# Nanobody mutants against a Rosistilla carboxypeptidase regulatory-like domain-containing protein

Target, the carboxypeptidase regulatory-like domain-containing protein from Rosistilla: MSKTLNSKLAAGTVVLMMLLSGCGGGTDPEGFVQLPGEVTWNGEPIQDGMIIFRGSDSSERNVAAPITDGKFIVKIQPGKKTVEVTAMREVPGKFGVGPSGEQVPLTEAYIPAKYNTASELTTEIVVPGTETLQFALQEN

Starting nanobody, numbered sequentially rather than by an antibody scheme: QLQLVESGGGLVQAGGSMRLSCAASRNVNRYFVGWHRQAPGKQRELVAKILIDWIEYADSVKGRFTISRDNTKNTVYLQMNSLKVEDTAVYYCAAQLSSGPDPYWGQGTQVTVSS

Here is the predicted structure of the unmutated complex.
Amino acid sequence: MSKTLNSKLAAGTVVLMMLLSGCGGGTDPEGFVQLPGEVTWNGEPIQDGMIIFRGSDSSERNVAAPITDGKFIVKIQPGKKTVEVTAMREVPGKFGVGPSGEQVPLTEAYIPAKYNTASELTTEIVVPGTETLQFALQEN
Amino acid sequence: QLQLVESGGGLVQAGGSMRLSCAASRNVNRYFVGWHRQAPGKQRELVAKILIDWIEYADSVKGRFTISRDNTKNTVYLQMNSLKVEDTAVYYCAAQLSSGPDPYWGQGTQVTVSS
């Protein structure tokens, strides 16, 4: 079966492109797959945030996606990843002044450093095998 | 503190091109860095933003504008092609911290597209 090719060649890399028969067109020649995922904080979907996946060595590409209503979609290579999550929420009843003088709700970051700048969160992407990603983050 | 300085704005004929630059005072690799614009009498709207490999464009600029970054210079660019009168606005660079408070904003640069 033909492999659906959505490739961007890396500079200086000669890639022999083989049209191979196969089911499922989610993998490109660089080994990226597109995976949906979900992220919760204390059991609730993260409404507005970001997720970053860092590869285990310098040859792997770091990738990112926004989190919206607890969901994200990421294009990612297989392997072990360190995961970083940040999120913003409105501070109830607090307002600031935007760049044009308008009133805007204040927001705050609320995900602890153990899930971002000092991340202890990891995952392993296995292809074939991994179909979705799930991260349940908790205060404790 | 993070400072953002825009440059590259000015007057351009419709159909022309212009490149905006946003120089950050320090590394912004963990930030959404983006361009917003505000035309007279309108609300500020997102134009484009970038985080690592992830990029988003407003529908009105897809295929005409390209956002990119140069991490060695801590600079984000907005290449604007096929400019229309409707693209006339003040363009602001913004960066949102991964774990910080409100986003950082530049002072803005005027882009005027004449027919």

Every structure and outcome here was computed, and no affinity was measured.

## CDR3 and the target strand carrying T86 and M88

The mutation G100->S, in the binder's CDR3, made predicted binding much stronger than that of the starting design. Glycine had only grazed target M88, and serine added just a light touch on target A109. More happened elsewhere: binder P101 settled against target M88, and backbone hydrogen bonds formed from binder N29 to target R54 and from binder R44 to target S100. Serine is less flexible than glycine, so it may have steadied the loop and seated the whole binder better. This mutant became the running best.

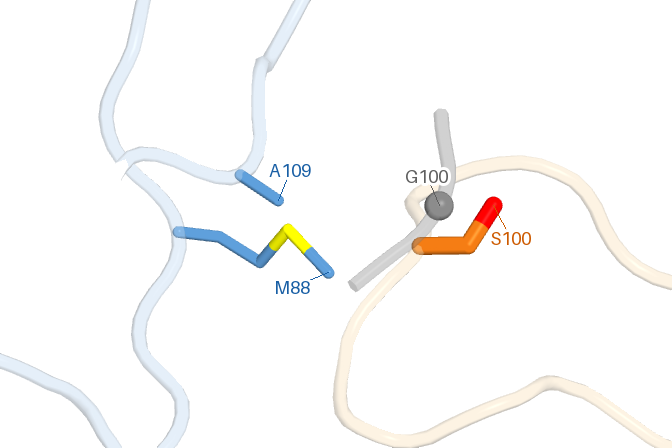
G100->S near target M88 and A109, with the old residue in gray, the new side chain in orange and target residues in blue. Here and below, any dashes link polar atoms that lie close in one sampled model; a bond that most other predictions lack is treated as absent in the text.

With S98->K, computed binding went down sharply. Serine had rested against target T86 and made a backbone hydrogen bond to it. Lysine lost that bond, although it still met T86, reached target G49 and M50, and formed a salt bridge with target D48. Binder framework residues Q43 and R44 also lost their contacts with the target loop at P99 and S100. A new salt bridge evidently need not pay for the other effects of a long, charged side chain.

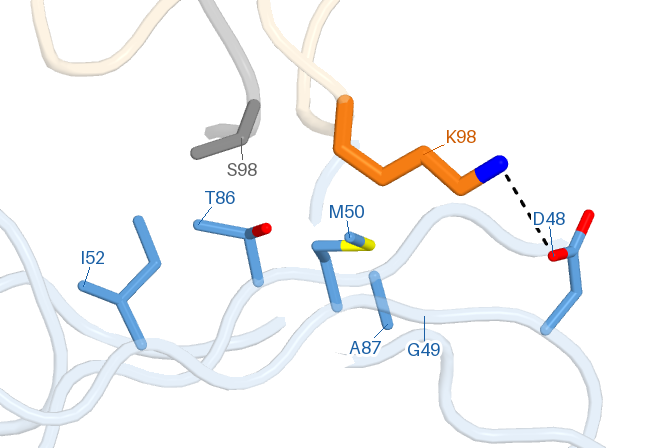
S98->K with target D48, G49, M50 and T86.

L97->F was predicted to destabilize the complex greatly. Leucine had only brushed target M88, and phenylalanine found no lasting contact. The backbone hydrogen bonds from binder N29 to target R54 and from binder S98 to target T86 both disappeared. Position 97 may therefore help shape CDR3, with a bulky ring displacing the residues that meet the target.

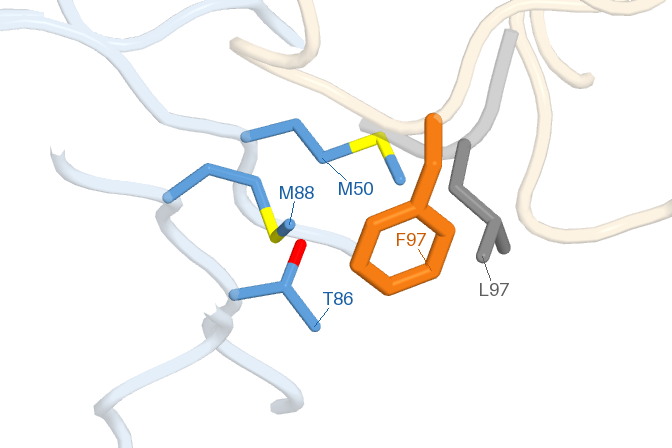
L97->F near target M50, T86 and M88, with the old binder laid onto the new pose.

S98->L left predicted binding about the same, and the running best kept its serine. Leucine lay against target M50 and T86, while the backbone bond to T86 and the contacts of binder R44 were lost. Nonpolar contact with the methionine may have offset those losses. Lysine had shared these changes and fared far worse, which suggests that its charge, or the further loss of binder Q43's contact, mattered.

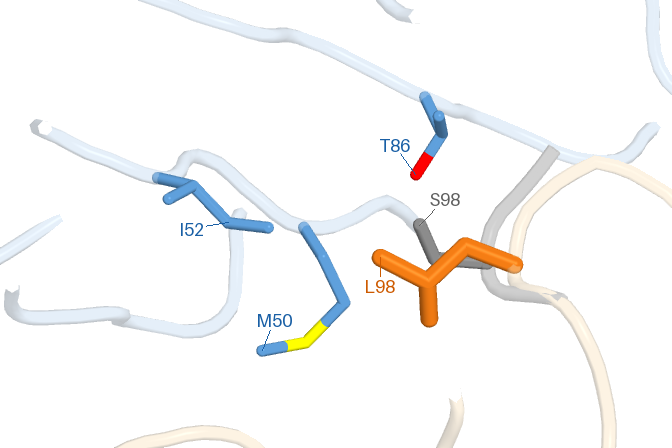
S98->L with target M50, I52 and T86.

## CDR1 and target E84

The R30->W mutant was expected to be a far weaker binder. In CDR1, arginine had formed a salt bridge with target E84 and leaned against target T117, despite lying near the like charge of target R54. With tryptophan, the binder could not be placed reliably on the target. Removing the possible repulsion apparently did not make up for losing the salt bridge, though the ring's bulk could also have contributed.

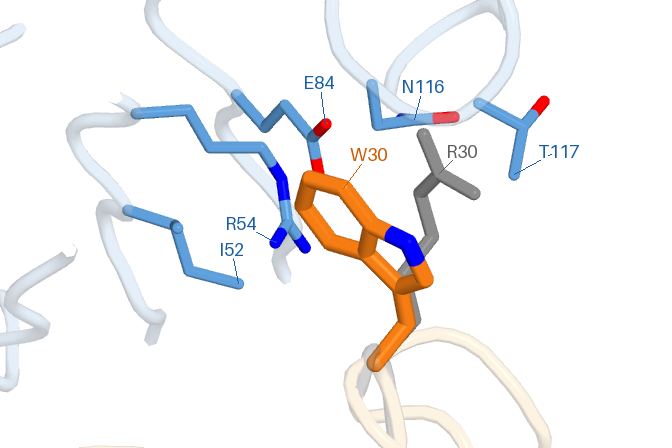
R30->W laid onto the earlier design's pose, with target R54, E84 and T117.

R30->L also lowered computed binding steeply, and its binding geometry was again uncertain. Leucine is much smaller than tryptophan, so bulk alone was an unlikely explanation. Neither residue could supply a positive charge to pair with target E84.

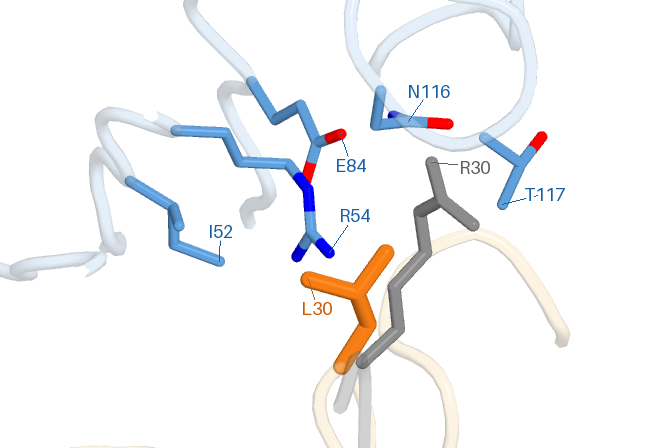
R30->L with target R54, E84 and T117.

## Polar side chains in CDR3 and CDR2

Predicted binding was weaker after S99->I in CDR3. The small serine had lightly touched target T86, M88, A109, N116 and T117. Isoleucine pressed against T86 alone, and the neighboring binder S98 lost its backbone hydrogen bond to that residue. The larger, branched side chain may have nudged the loop out of position.

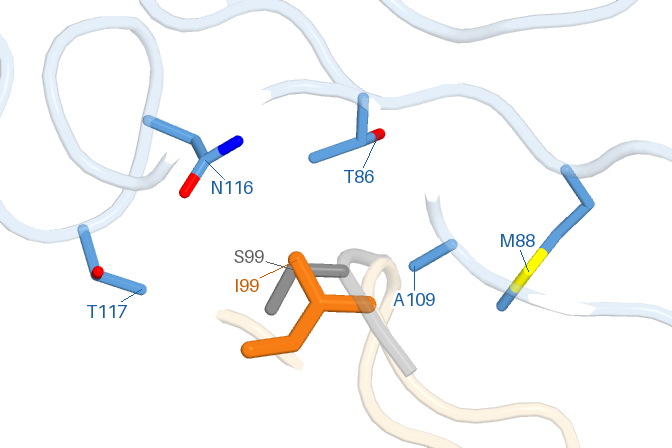
S99->I among target T86, M88, A109, N116 and T117.

In CDR2, D53->I was predicted to destabilize the complex severely. Aspartate had lain against target V63 and hydrogen-bonded to the backbone of target A64, whereas the mutant had no dependable placement. Backbone groups on an exposed strand favor polar partners, and an isoleucine side chain cannot form hydrogen bonds, which plausibly accounted for the loss.

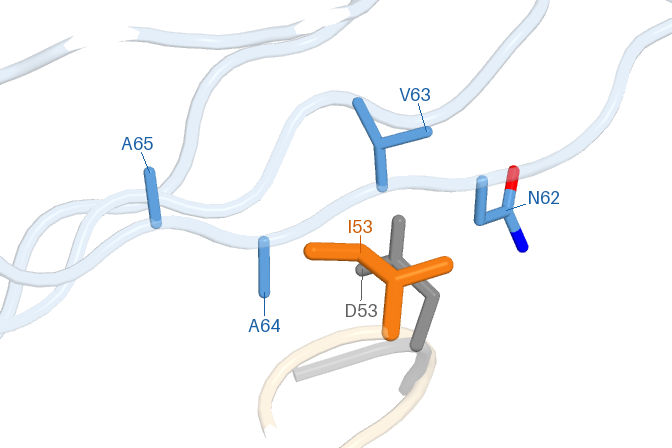
D53->I laid onto the earlier design's pose, with target N62, V63, A64 and A65.

Computed binding went up with Q96->R in CDR3. Glutamine had made no steady contact with the target, and arginine only skimmed target M88, so the contacts did not explain the gain. This mutant became the running best, carrying G100->S/Q96->R forward.

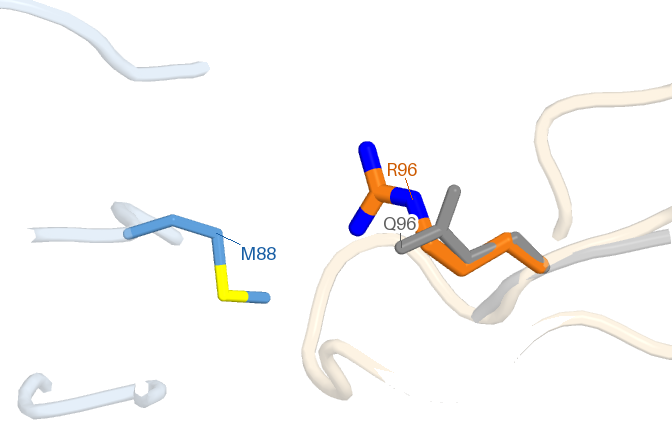
Q96->R near target M88.

## Contacts across the three CDRs

P101->Y, in CDR3, gave much weaker predicted binding than the new running best. Proline had sat against target M88. Tyrosine kept that contact and extended to target T107 and E108, but binder S98 no longer rested on target T86. Proline restricts the backbone, and that restraint may have been worth more than the added surface of an aromatic ring.

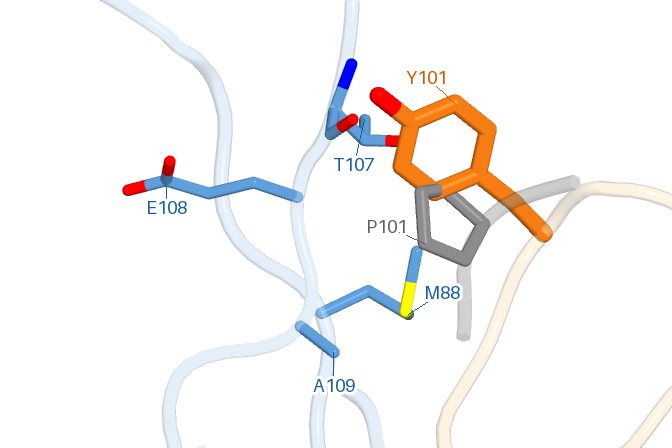
P101->Y with target M88, T107, E108 and A109.

The CDR2 mutant D53->L was expected to be a much weaker binder. As with isoleucine, no trustworthy arrangement of the complex emerged. Moving the branch point of the nonpolar side chain did not help, supporting the inference that aspartate's hydrogen bond to the target A64 backbone was important.

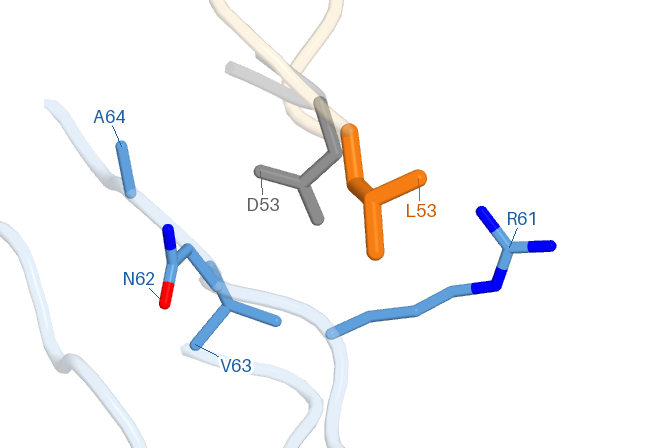
D53->L with target R61, N62, V63 and A64.

In CDR1, R30->I caused a large drop in computed binding. The binder's position was left unresolved, so no new contacts could be assigned. Tryptophan, leucine and isoleucine differ in shape but fared alike, which pointed to their shared inability to form the salt bridge with target E84.

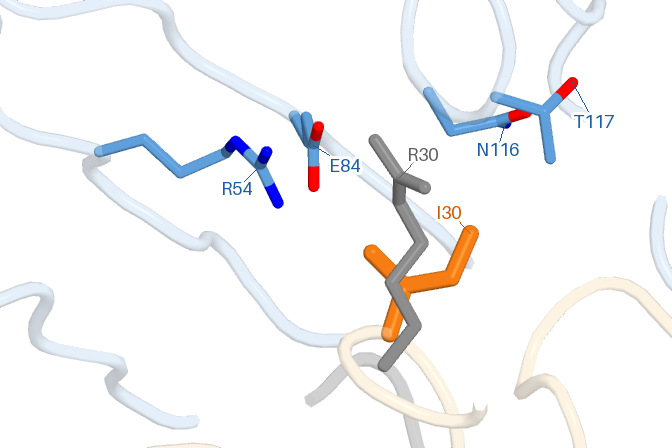
R30->I with target R54, E84, N116 and T117.

## The hydrophobic face of CDR2

L51->V was predicted to destabilize the complex substantially. Leucine had covered target M50 and I52, a nonpolar patch on a strand, while the shorter valine reached only M50. Binder N29 also lost its bond to target R54, binder R30 left target T117, and binder Q43 left target S100. A new contact between binder P101 and target E108 did not compensate. Leucine's length probably helped set how the whole binder sat.

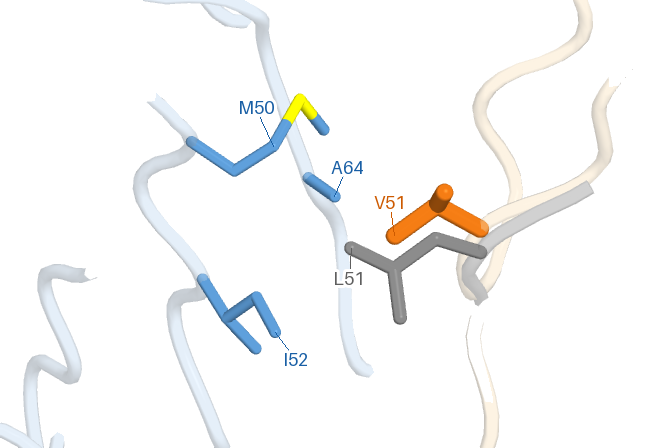
L51->V with target M50, I52 and A64.

Predicted binding was weaker with the binder mutation I52->A. Isoleucine had spanned the target's own I52 as well as its N62, V63 and A64, and alanine retained only N62 and V63. Although binder P101 gained contact with target T107, the smaller residue likely buried less nonpolar surface. The penalty was milder than that for shortening binder L51.

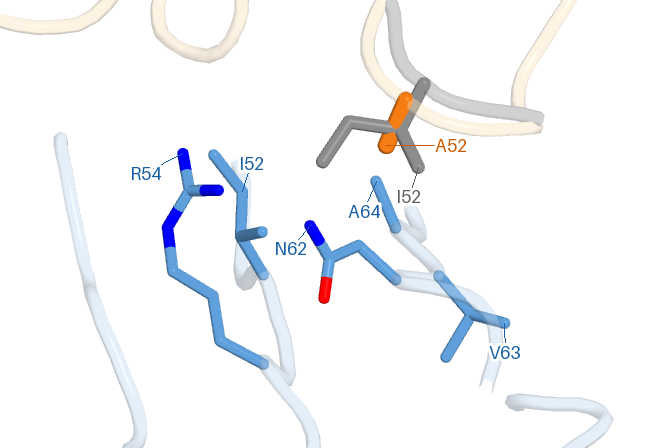
Binder I52->A with target I52, R54, N62, V63 and A64.

W54->R sent computed binding far down. Tryptophan had spread its ring over target M50, A64 and P66, and with arginine the binder found no convincing orientation. Those target side chains are all nonpolar and offer no partner for a charge, so they probably suited a broad aromatic surface much better.

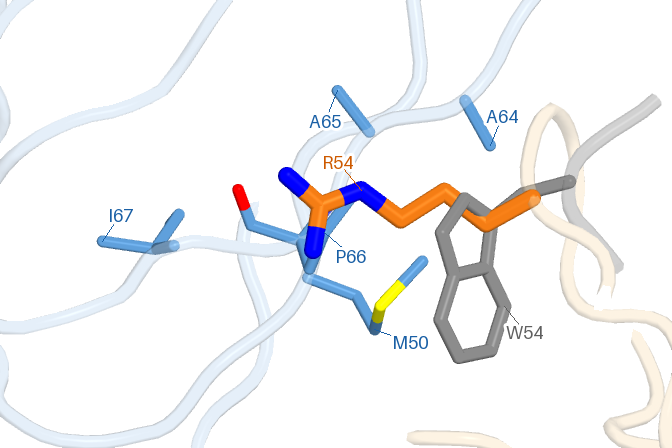
Binder W54->R laid onto the earlier design's pose, with target M50, A64 and P66.

## CDR3 beside target T86, N116 and T117

The S99->V mutant was expected to be a weaker binder. Valine turned serine's light touches on target T86, N116 and T117 into closer packing, but no longer reached target M88 or A109. Binder R30 lost contact with T117, and binder S98 lost its backbone bond to T86. As with isoleucine, a tighter local fit seemed to come at the expense of nearby interactions.

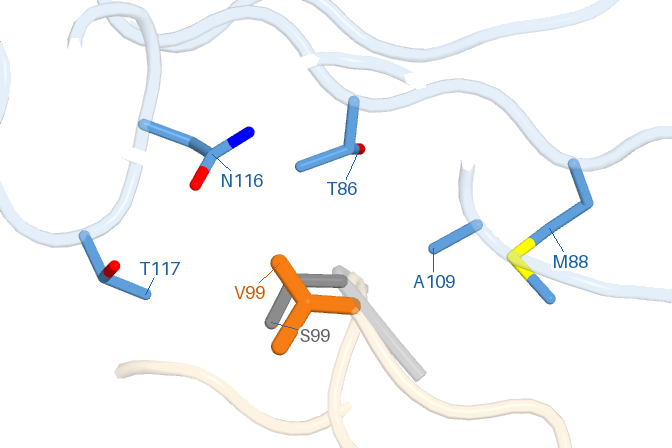
S99->V among target T86, M88, A109, N116 and T117.

After S99->L, predicted binding was much weaker. Leucine fitted against target T86, A109 and N116, but the bond from binder S98 to target T86 broke again. The bond from binder N29 to target R54 went too, perhaps explaining the larger penalty. Every larger, nonpolar replacement tried at position 99 cost the S98 bond, suggesting that a small polar residue let the loop lie close to the strand.

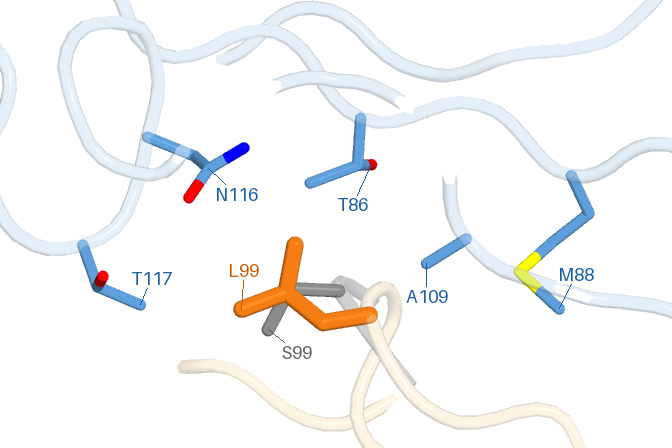
S99->L among target T86, M88, A109, N116 and T117.

## The interface as a whole

The best design overall carried G100->S/Q96->R. It was expected to be a much stronger binder than the starting design, and its interface was predicted with confidence.

Final sequence: QLQLVESGGGLVQAGGSMRLSCAASRNVNRYFVGWHRQAPGKQRELVAKILIDWIEYADSVKGRFTISRDNTKNTVYLQMNSLKVEDTAVYYCAARLSSSPDPYWGQGTQVTVSS

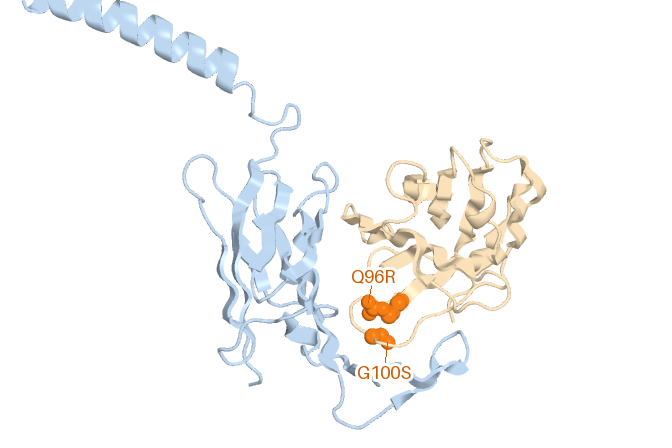
The final complex, with the target in pale blue, the binder in pale orange and the side chains changed by G100->S/Q96->R as orange spheres.

The predictions favored a binder whose CDR2 covered the target's nonpolar strand residues M50, I52, V63, A64 and P66. That meant full-sized aliphatic side chains at binder L51 and I52 and a broad aromatic one at W54. They also favored specific polar partners: binder D53 for the backbone of target A64, and binder R30 for the charge of target E84. Binder F32 lay against target M50, and framework residues Q43, R44 and W105 met the target around P99 to E102, but these positions were not varied.

In the binder's CDR3, the predictions favored arginine at 96, leucine at 97, serines at 99 and 100, and proline at 101, with either serine or leucine at 98. Loop shape beside target T86 and M88 appeared to matter more than added contact. The binder changes they disfavored were nonpolar replacements for R30 or D53, shorter side chains at 51 or 52, positive charge at 54 or 98, and extra bulk at 97, 99 or 101.